# Fitting a nanobody to a hydrogenase maturation protease

A protein surface that mixes greasy side chains with acidic ones poses an awkward problem. A binder can gain by covering the hydrocarbon, but it pays for any carboxylate it takes out of water without supplying a partner. This site on a bacterial hydrogenase maturation protease was such a surface: leucines, alanines and a phenylalanine, spread over helices and loops, with glutamates among them.

Target sequence: MVRISVIGIGNDARGDDAVGLEVVRRLPHDMPQGVTVQEICGEGLSLLDRWQGADAVIVIDASYSGAAPGSIHRLEPLTQPIPQALYLCSTHAFGVGEAIELARALQQLPSHLVVYGIEGMQFDHGSELSADVRRAVPDVLQQVQRDITAFRMPDQGTVAEDDQLNRIEVEG

Starting binder, a 116-residue nanobody: EVQLVESGGGQVETGGSLRLSCQASGSTFSIRLVAWFRQRPGKEREFVATITSEDGRTTYGSSVKGRFTISRDNAKSTVYLQMNSLKPEDTAVYYCYALLKGGTSWGQGTQVTVSS

Structure prediction before any mutation:
Amino acid sequence: MVRISVIGIGNDARGDDAVGLEVVRRLPHDMPQGVTVQEICGEGLSLLDRWQGADAVIVIDASYSGAAPGSIHRLEPLTQPIPQALYLCSTHAFGVGEAIELARALQQLPSHLVVYGIEGMQFDHGSELSADVRRAVPDVLQQVQRDITAFRMPDQGTVAEDDQLNRIEVEG
Amino acid sequence: EVQLVESGGGQVETGGSLRLSCQASGSTFSIRLVAWFRQRPGKEREFVATITSEDGRTTYGSSVKGRFTISRDNAKSTVYLQMNSLKPEDTAVYYCYALLKGGTSWGQGTQVTVSS
Repeated sequence: MVRISVIGIGNDARGDDAVGLEVVRRLPHDMPQGVTVQEICGEGLSLLDRWQGADAVIVIDASYSGAAPGSIHRLEPLTQPIPQALYLCSTHAFGVGEAIELARALQQLPSHLVVYGIEGMQFDHGSELSADVRRAVPDVLQQVQRDITAFRMPDQGTVAEDDQLNRIEVEG
Repeated sequence: EVQLVESGGGQVETGGSLRLSCQASGSTFSIRLVAWFRQRPGKEREFVATITSEDGRTTYGSSVKGRFTISRDNAKSTVYLQMNSLKPEDTAVYYCYALLKGGTSWGQGTQVTVSS
């Protein structure tokens, strides 16, 4: 049985930094066997502990890279290094990029890893999700559910088809 | 570039203490975190402790929590690992590791041997 961990990272008190938490809270409460949904409030260092034992991991977090607010970045960092913009734009003291590199050094990376970065605009304490980010949540949720389904398929070892469905469109 | 030099290893009796140092040189402003790893004989490398550069937050491996303390001295560009209540199982080569903005760096390692 493929063990899938879906992890939302964020801070409810910091506006668009709550988006990862919001996405995972909207997942069905009756997820299929083998699917675990978790929240990490604050910093991404906890990823090292939270993804132990998972075969596939899906992480959702805010990003601030200069793209339009509400933009959805779907990344597969095991095939490429995490973009430097993700490191520089994190609102966390220890972001997802740092957690991945530490896990790489420990040889504790999962077999499959997908990272969703939702471009935020407003990170002020006490603010709500911005309109553009809120509008993106249903789209991210749908993509996450498609990834869960793809990872649970009996023949998910068919790399070429899975890669095509999950590829991020390359911008030149 | 960042270079890391470990020191402070050696032999010590069970129950004893050692303090390891990791001195960083070069573009040290690029360091995002520093970690200690160790490799015991015949085993894979394992996580010991880490300290973040921005806010000094620490995390420890379960086998060393409560016995080891990681700390830093920014003026000396040095990270320390205080190892107390040492056990024969702590015998290993200890490596300093730095995660940088644009890469990683490893020290050459320092041997710690805990005798019964």

Residues are numbered sequentially along each chain, without an antibody numbering scheme. Every structure here was computed, and every gain, loss or tie was an estimate with no measurement behind it.

In the starting model, the nanobody's framework residues Phe37, Phe47 and Trp106 covered a helical patch formed by the target's Leu102, Ala105 and Leu106. Its CDR loops reached the target's Glu43, Leu45, Phe94, Glu98 and Glu101. At each step, a script made a pair of substitutions in the best binder so far, called the template.

Step 1. Adding Arg57 to Ser and Thr59 to Met, both in CDR2, was predicted to make binding tighter. Arg57 had formed a salt bridge with the target's Glu43, whereas serine only grazed that residue and Ala93. Methionine took over threonine's contact with the target's Leu45. Its longer, nonpolar chain may have suited the leucine better, and exposed salt bridges are often worth little, but neither substitution could be credited alone. Both entered the template.

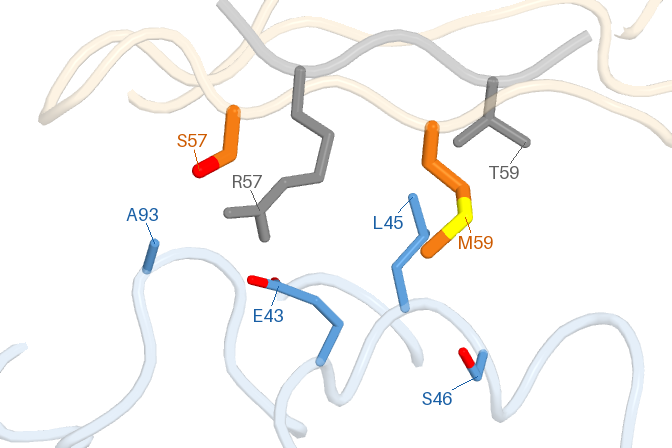
Arg57 to Ser and Thr59 to Met beside the target's Glu43, Leu45, Ser46 and Ala93, with old side chains gray, new ones orange and target residues blue. The close-ups each come from a single predicted structure, whose polar contacts are dashed; only those that persist from model to model count as bonds in the text.

Step 2. The binder with Arg32 to Leu and Leu33 to Val, in CDR1, was expected to bind less avidly than the template. Leu32 still touched the target's Glu98 but gave up arginine's salt bridge to it and the contact with Tyr87. The shorter Val33 reached the target's Phe94 but no longer Glu98 or Leu102. The binder's Arg45 also lost its hydrogen bond to the backbone of the target's Ala105. The pair was dropped.

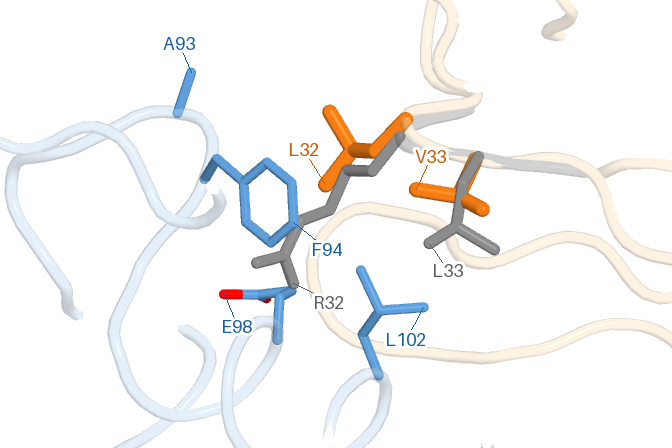
Arg32 to Leu and Leu33 to Val near the target's Phe94, Glu98 and Leu102, with the old binder laid onto the new pose.

Step 3. With Leu33 to Gly and Met59 to Ile, the predicted association deteriorated sharply. The model could not place the binder reliably, so there were no new contacts to read. Glycine removed the side chain that had spanned the target's Phe94, Glu98 and Leu102, while isoleucine put a stiffer, branched shape where methionine had met Leu45. Either could have hurt, and the template stood.

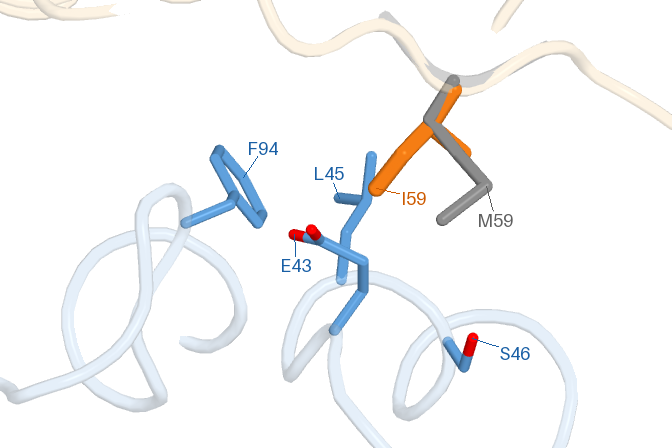
Met59 to Ile near the target's Glu43, Leu45, Ser46 and Phe94, with the variant laid onto the earlier pose.

Step 4. Introducing Arg32 to Glu and Leu33 to Phe was expected to make binding far weaker. No trustworthy pose emerged. Glutamate would have brought a negative charge toward the target's Glu98, formerly arginine's partner, and a phenyl ring may have been too bulky for leucine's place between the target's Phe94 and Leu102. Neither was kept.

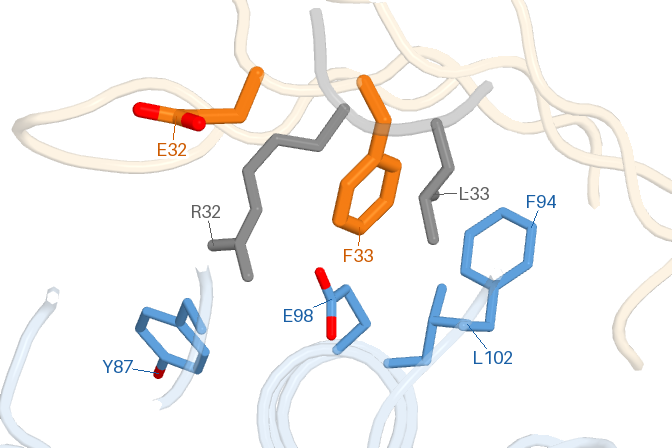
Arg32 to Glu and Leu33 to Phe with the target's Tyr87, Phe94, Glu98 and Leu102.

Step 5. The binder carrying Leu33 to Val and Met59 to Thr was predicted to bind much less avidly than the template, and its position on the target was uncertain. Valine had already fallen short of the target's Leu102 in step 2, and threonine undid the lengthening beside Leu45. Trimming both nonpolar side chains plausibly left too little to seat the binder. The template was unchanged.

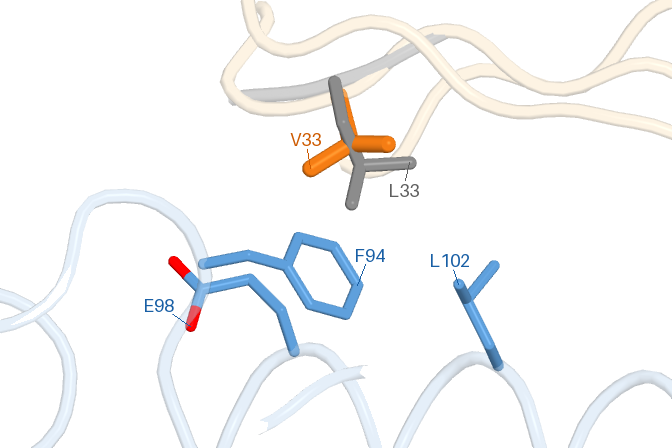
Leu33 to Val near the target's Phe94, Glu98 and Leu102, with the variant laid onto the earlier pose.

Step 6. With Leu33 to Ser and Thr52 to Leu, the modelled association worsened greatly, and no dependable pose was found. Both original residues had rested against the target's Phe94. Small, polar serine was probably a poor cover for that ring, and a larger residue at CDR2 position 52 evidently did not compensate. Both were discarded.

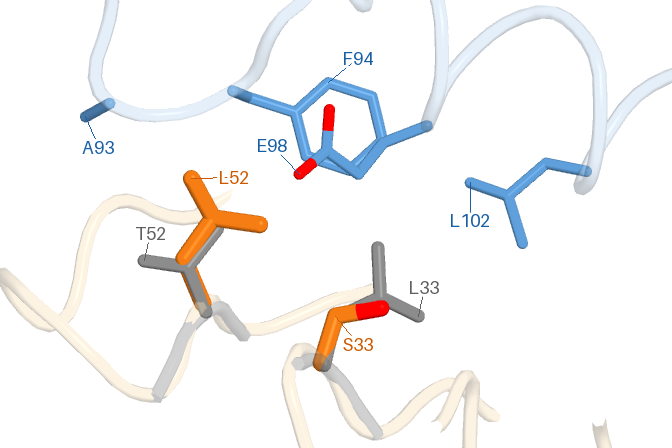
Leu33 to Ser and Thr52 to Leu near the target's Ala93, Phe94, Glu98 and Leu102, with the variant laid onto the earlier pose.

Step 7. Adding Thr52 to Val and Asp55 to Ile made little difference to predicted binding. Valine, nearly threonine's shape, preserved the contact with the target's Phe94. Isoleucine settled against the target's Ala93, which aspartate had only brushed. The extra hydrophobic contact in CDR2 brought no net gain, so the template stayed.

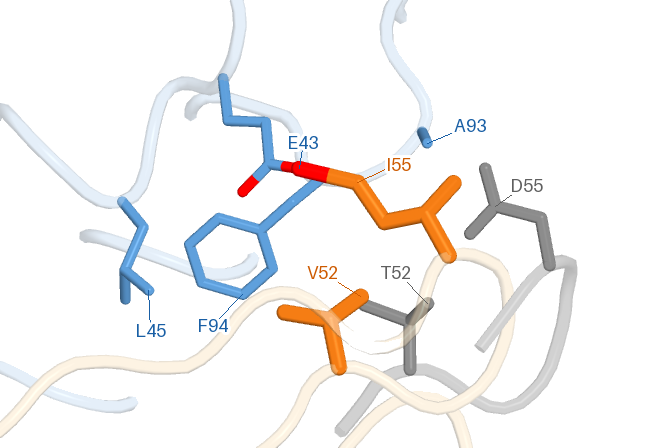
Thr52 to Val and Asp55 to Ile with the target's Glu43, Leu45, Ala93 and Phe94.

Step 8. The binder with Thr28 to Ile in CDR1 and Lys101 to Asn in CDR3 was expected to bind more avidly than the template. Position 28 had no persistent contact before or after, and asparagine lost lysine's faint touch on the target's Gln84. The binder's Arg32 also lay less closely against the target's Glu98, though their salt bridge remained. The contacts did not explain the gain. Both substitutions were carried forward.

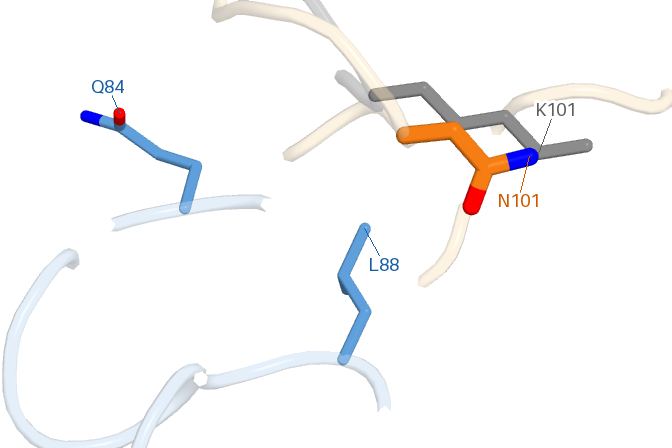
Lys101 to Asn beside the target's Gln84 and Leu88.

Step 9. With Leu33 to Ile and Tyr97 to Asp, the computed association deteriorated severely, leaving no credible pose. Tyr97, in CDR3, had lain on the target's Leu102 and Ala105. Aspartate offered that nonpolar patch a charge in place of a ring, close to the target's Glu101. Isoleucine kept leucine's size but moved its branch, an effect that could not be judged separately. The pair was set aside.

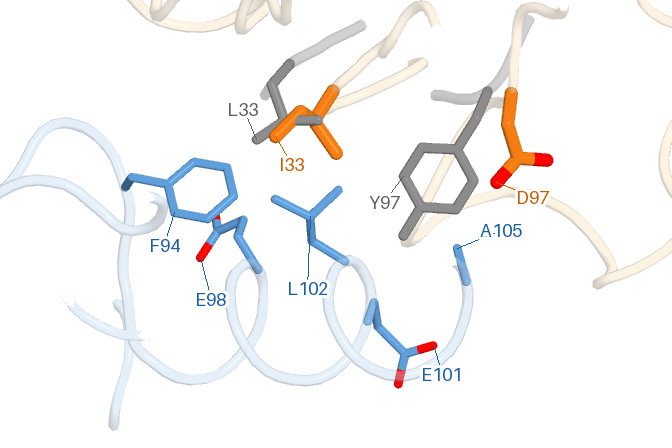
Leu33 to Ile and Tyr97 to Asp with the target's Phe94, Glu98, Glu101, Leu102 and Ala105.

Step 10. Making Leu33 to Lys and Ala35 to Phe was predicted to weaken binding greatly. The complex had no well-defined arrangement. Lysine might in principle have paired with the target's Glu98, but it also brought charge between Phe94 and Leu102. Ala35, in CDR1, had just reached the target's Leu102, and there may have been no room for a ring. The template stood.

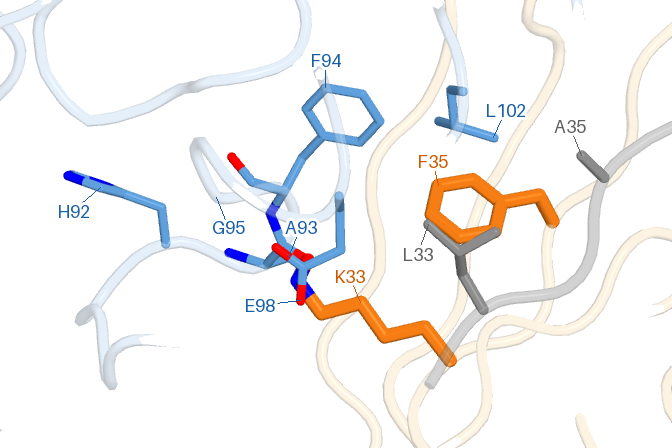
Leu33 to Lys and Ala35 to Phe near the target's Phe94, Glu98 and Leu102.

Step 11. The binder with Arg32 to Phe and Ser57 to Arg was expected to bind far less avidly than the template. Phe32 lost the salt bridge to the target's Glu98 and found no lasting contact. Arg57 regained its bridge to the target's Glu43 and touched Ala93, but lacked the contact with Phe94 that serine made in this template. Trading one ion pair for another did not preserve the fit, and neither substitution was kept.

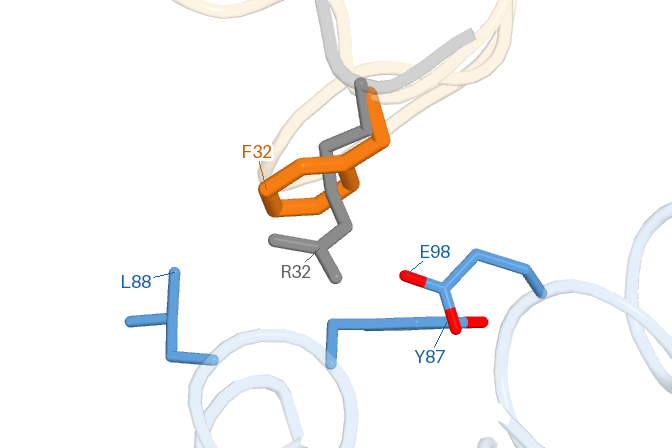
Arg32 to Phe with the target's Tyr87, Leu88 and Glu98.

Step 12. With Leu33 to Ala and Thr58 to Met, the predicted association fell off steeply. Alanine still met the target's Phe94 but could not reach Glu98 or Leu102, much like valine in step 2. In CDR2, Met58 lost threonine's marginal contact with the target's Phe94. The lost reach at position 33 seemed the likelier cause. Both were dropped.

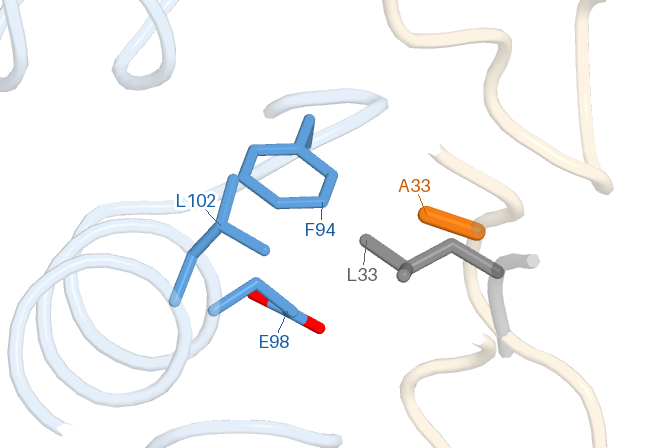
Leu33 to Ala with the target's Phe94, Glu98 and Leu102.

Step 13. Adding Thr52 to Ala and Thr104 to Pro was predicted to tighten binding. Alanine kept the contact with the target's Phe94, and the binder's Met59 now reached that ring as well, perhaps because the smaller residue let CDR2 settle closer. Position 104, in CDR3, made no regular contact in either form, although proline could have stiffened the loop. The pair joined the template.

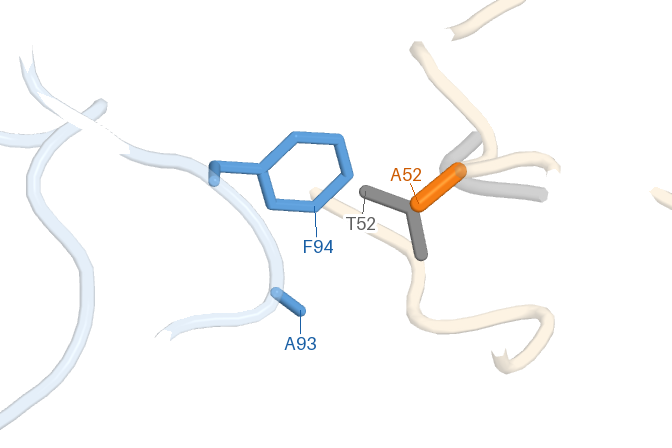
Thr52 to Ala beside the target's Ala93 and Phe94.

Step 14. The binder with Thr58 to Leu and Tyr97 to Gly was expected to bind much less avidly than the template, and it could not be placed with confidence. Thr58 had only skimmed the target's Phe94, whereas Tyr97 had covered Leu102. As in step 9, removing the tyrosine ring accompanied a large loss, here without any added charge. Neither substitution was retained.

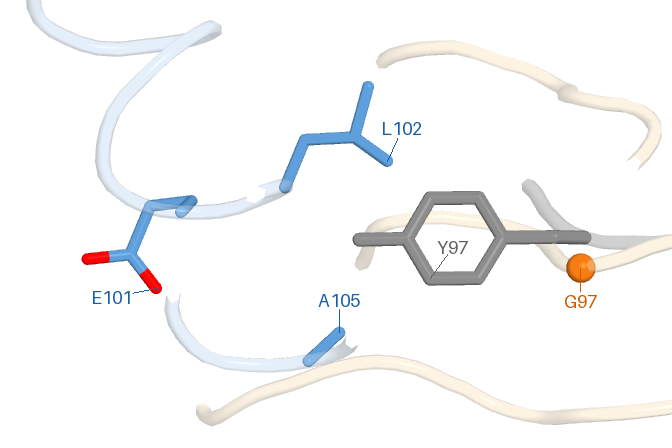
Tyr97 to Gly near the target's Glu101, Leu102 and Ala105.

Step 15. With Ala52 to Val and Leu99 to Phe, the modelled association deteriorated markedly, and no reliable pose remained. Ala52 had touched the target's Phe94, and Leu99, in CDR3, had lain against its Glu98 and Glu101. Valine at 52 had been tolerated in an earlier template, so suspicion fell more on phenylalanine, whose rigid ring may have crowded the glutamates. The template was unchanged.

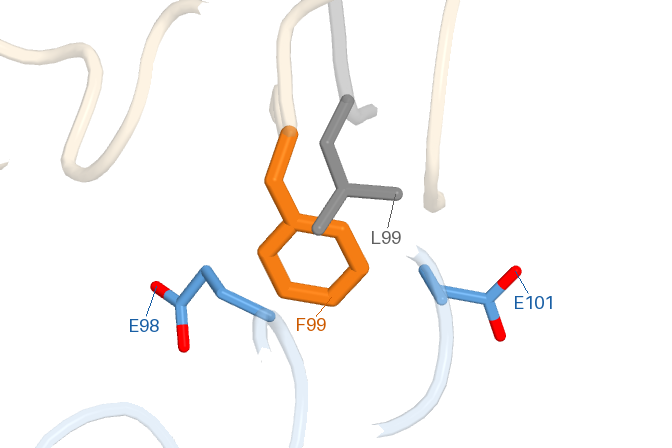
Leu99 to Phe with the target's Glu98 and Glu101.

Step 16. Introducing Arg32 to Leu and Asn101 to Asp left predicted binding about the same. Leucine gave up the salt bridge to the target's Glu98 and only grazed Tyr87. Aspartate loosened the contact that asparagine made, in this template, with the target's Gln84. The bridge therefore looked dispensable here, which pointed toward Val33 as the larger problem in step 2. With no gain, the pair was not adopted.

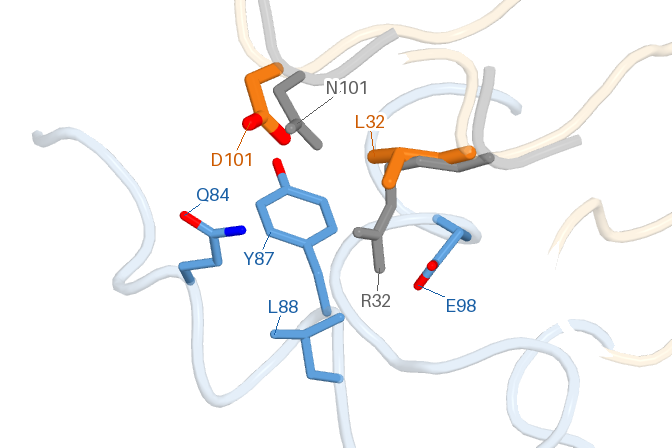
Arg32 to Leu and Asn101 to Asp with the target's Gln84, Tyr87, Leu88 and Glu98.

Step 17. The binder with Leu33 to Asp and Thr58 to Asn was predicted to bind far less avidly than the template, with no convincing pose. Aspartate would have put a carboxylate between the target's Phe94 and Leu102 and next to Glu98, risking both buried charge and repulsion. Thr58 had had only a light touch on the target's Phe94 to lose. Both were discarded.

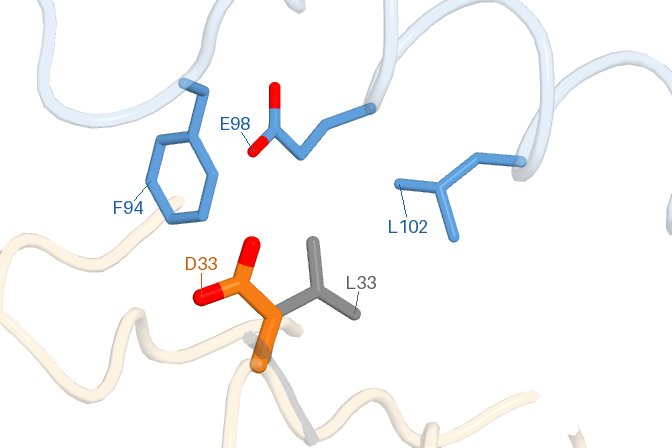
Leu33 to Asp near the target's Phe94, Glu98 and Leu102, with the variant laid onto the earlier pose.

Step 18. With Thr50 to Tyr and Leu99 to Phe, the computed association became much poorer, and the binder's placement was unresolved. Thr50, in CDR2, had sat against the target's Phe94, and Leu99 against its Glu98 and Glu101. Each substitution put a large ring into an occupied space, so crowding was a reasonable guess. The template stood.

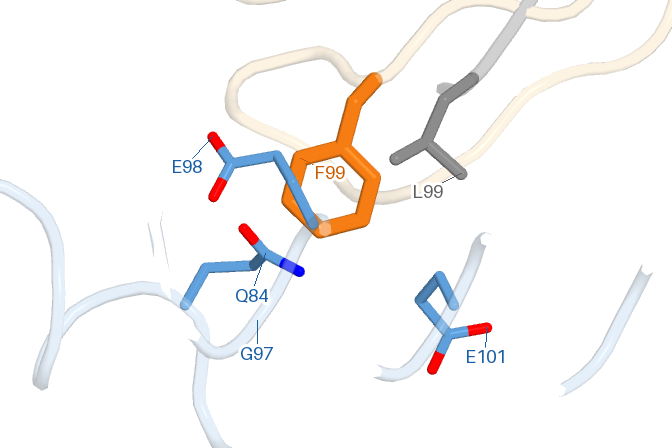
Leu99 to Phe near the target's Gln84, Gly97, Glu98 and Glu101.

The best design was the template from step 13, carrying Thr28 to Ile, Thr52 to Ala, Arg57 to Ser, Thr59 to Met, Lys101 to Asn and Thr104 to Pro. It was predicted to bind far better than the starting nanobody, although confidence in its modelled interface was only moderate.

Final binder: EVQLVESGGGQVETGGSLRLSCQASGSIFSIRLVAWFRQRPGKEREFVATIASEDGSTMYGSSVKGRFTISRDNAKSTVYLQMNSLKPEDTAVYYCYALLNGGPSWGQGTQVTVSS

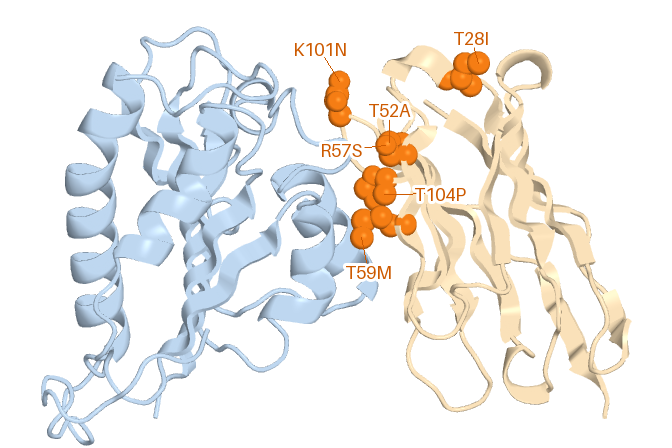
The whole final complex, with the target pale blue, the binder pale orange and the side chains that differ from the start as orange spheres.

For this target, the predictions favored close nonpolar cover of its Phe94 and its Leu102, Ala105 and Leu106 patch. The binder's Leu33 linked those regions. Every variant that replaced it fared worse, whether the newcomer was smaller, larger, differently branched or charged, though always alongside another substitution. The best design also kept the ring of Tyr97 on the target's Leu102, and Leu99 against its Glu98 and Glu101. Framework residues Phe37, Phe47 and Trp106 covered the helical patch, and Arg45 hydrogen-bonded to the target's backbone at Ala105, but none of those framework positions was varied.

In CDR2, the favored combination was compact Thr50 and Ala52 against the target's Phe94, a small Ser57, and a flexible Met59 reaching the target's Glu43, Leu45 and Phe94. Salt bridges appeared less decisive: the binder's Arg57 was lost in an improving step, and Arg32 was once replaced at no net cost. The predictions argued against shortening Leu33 or removing the Tyr97 ring, against acidic side chains at those positions, and against aromatic bulk at binder positions 33, 35, 50 and 99.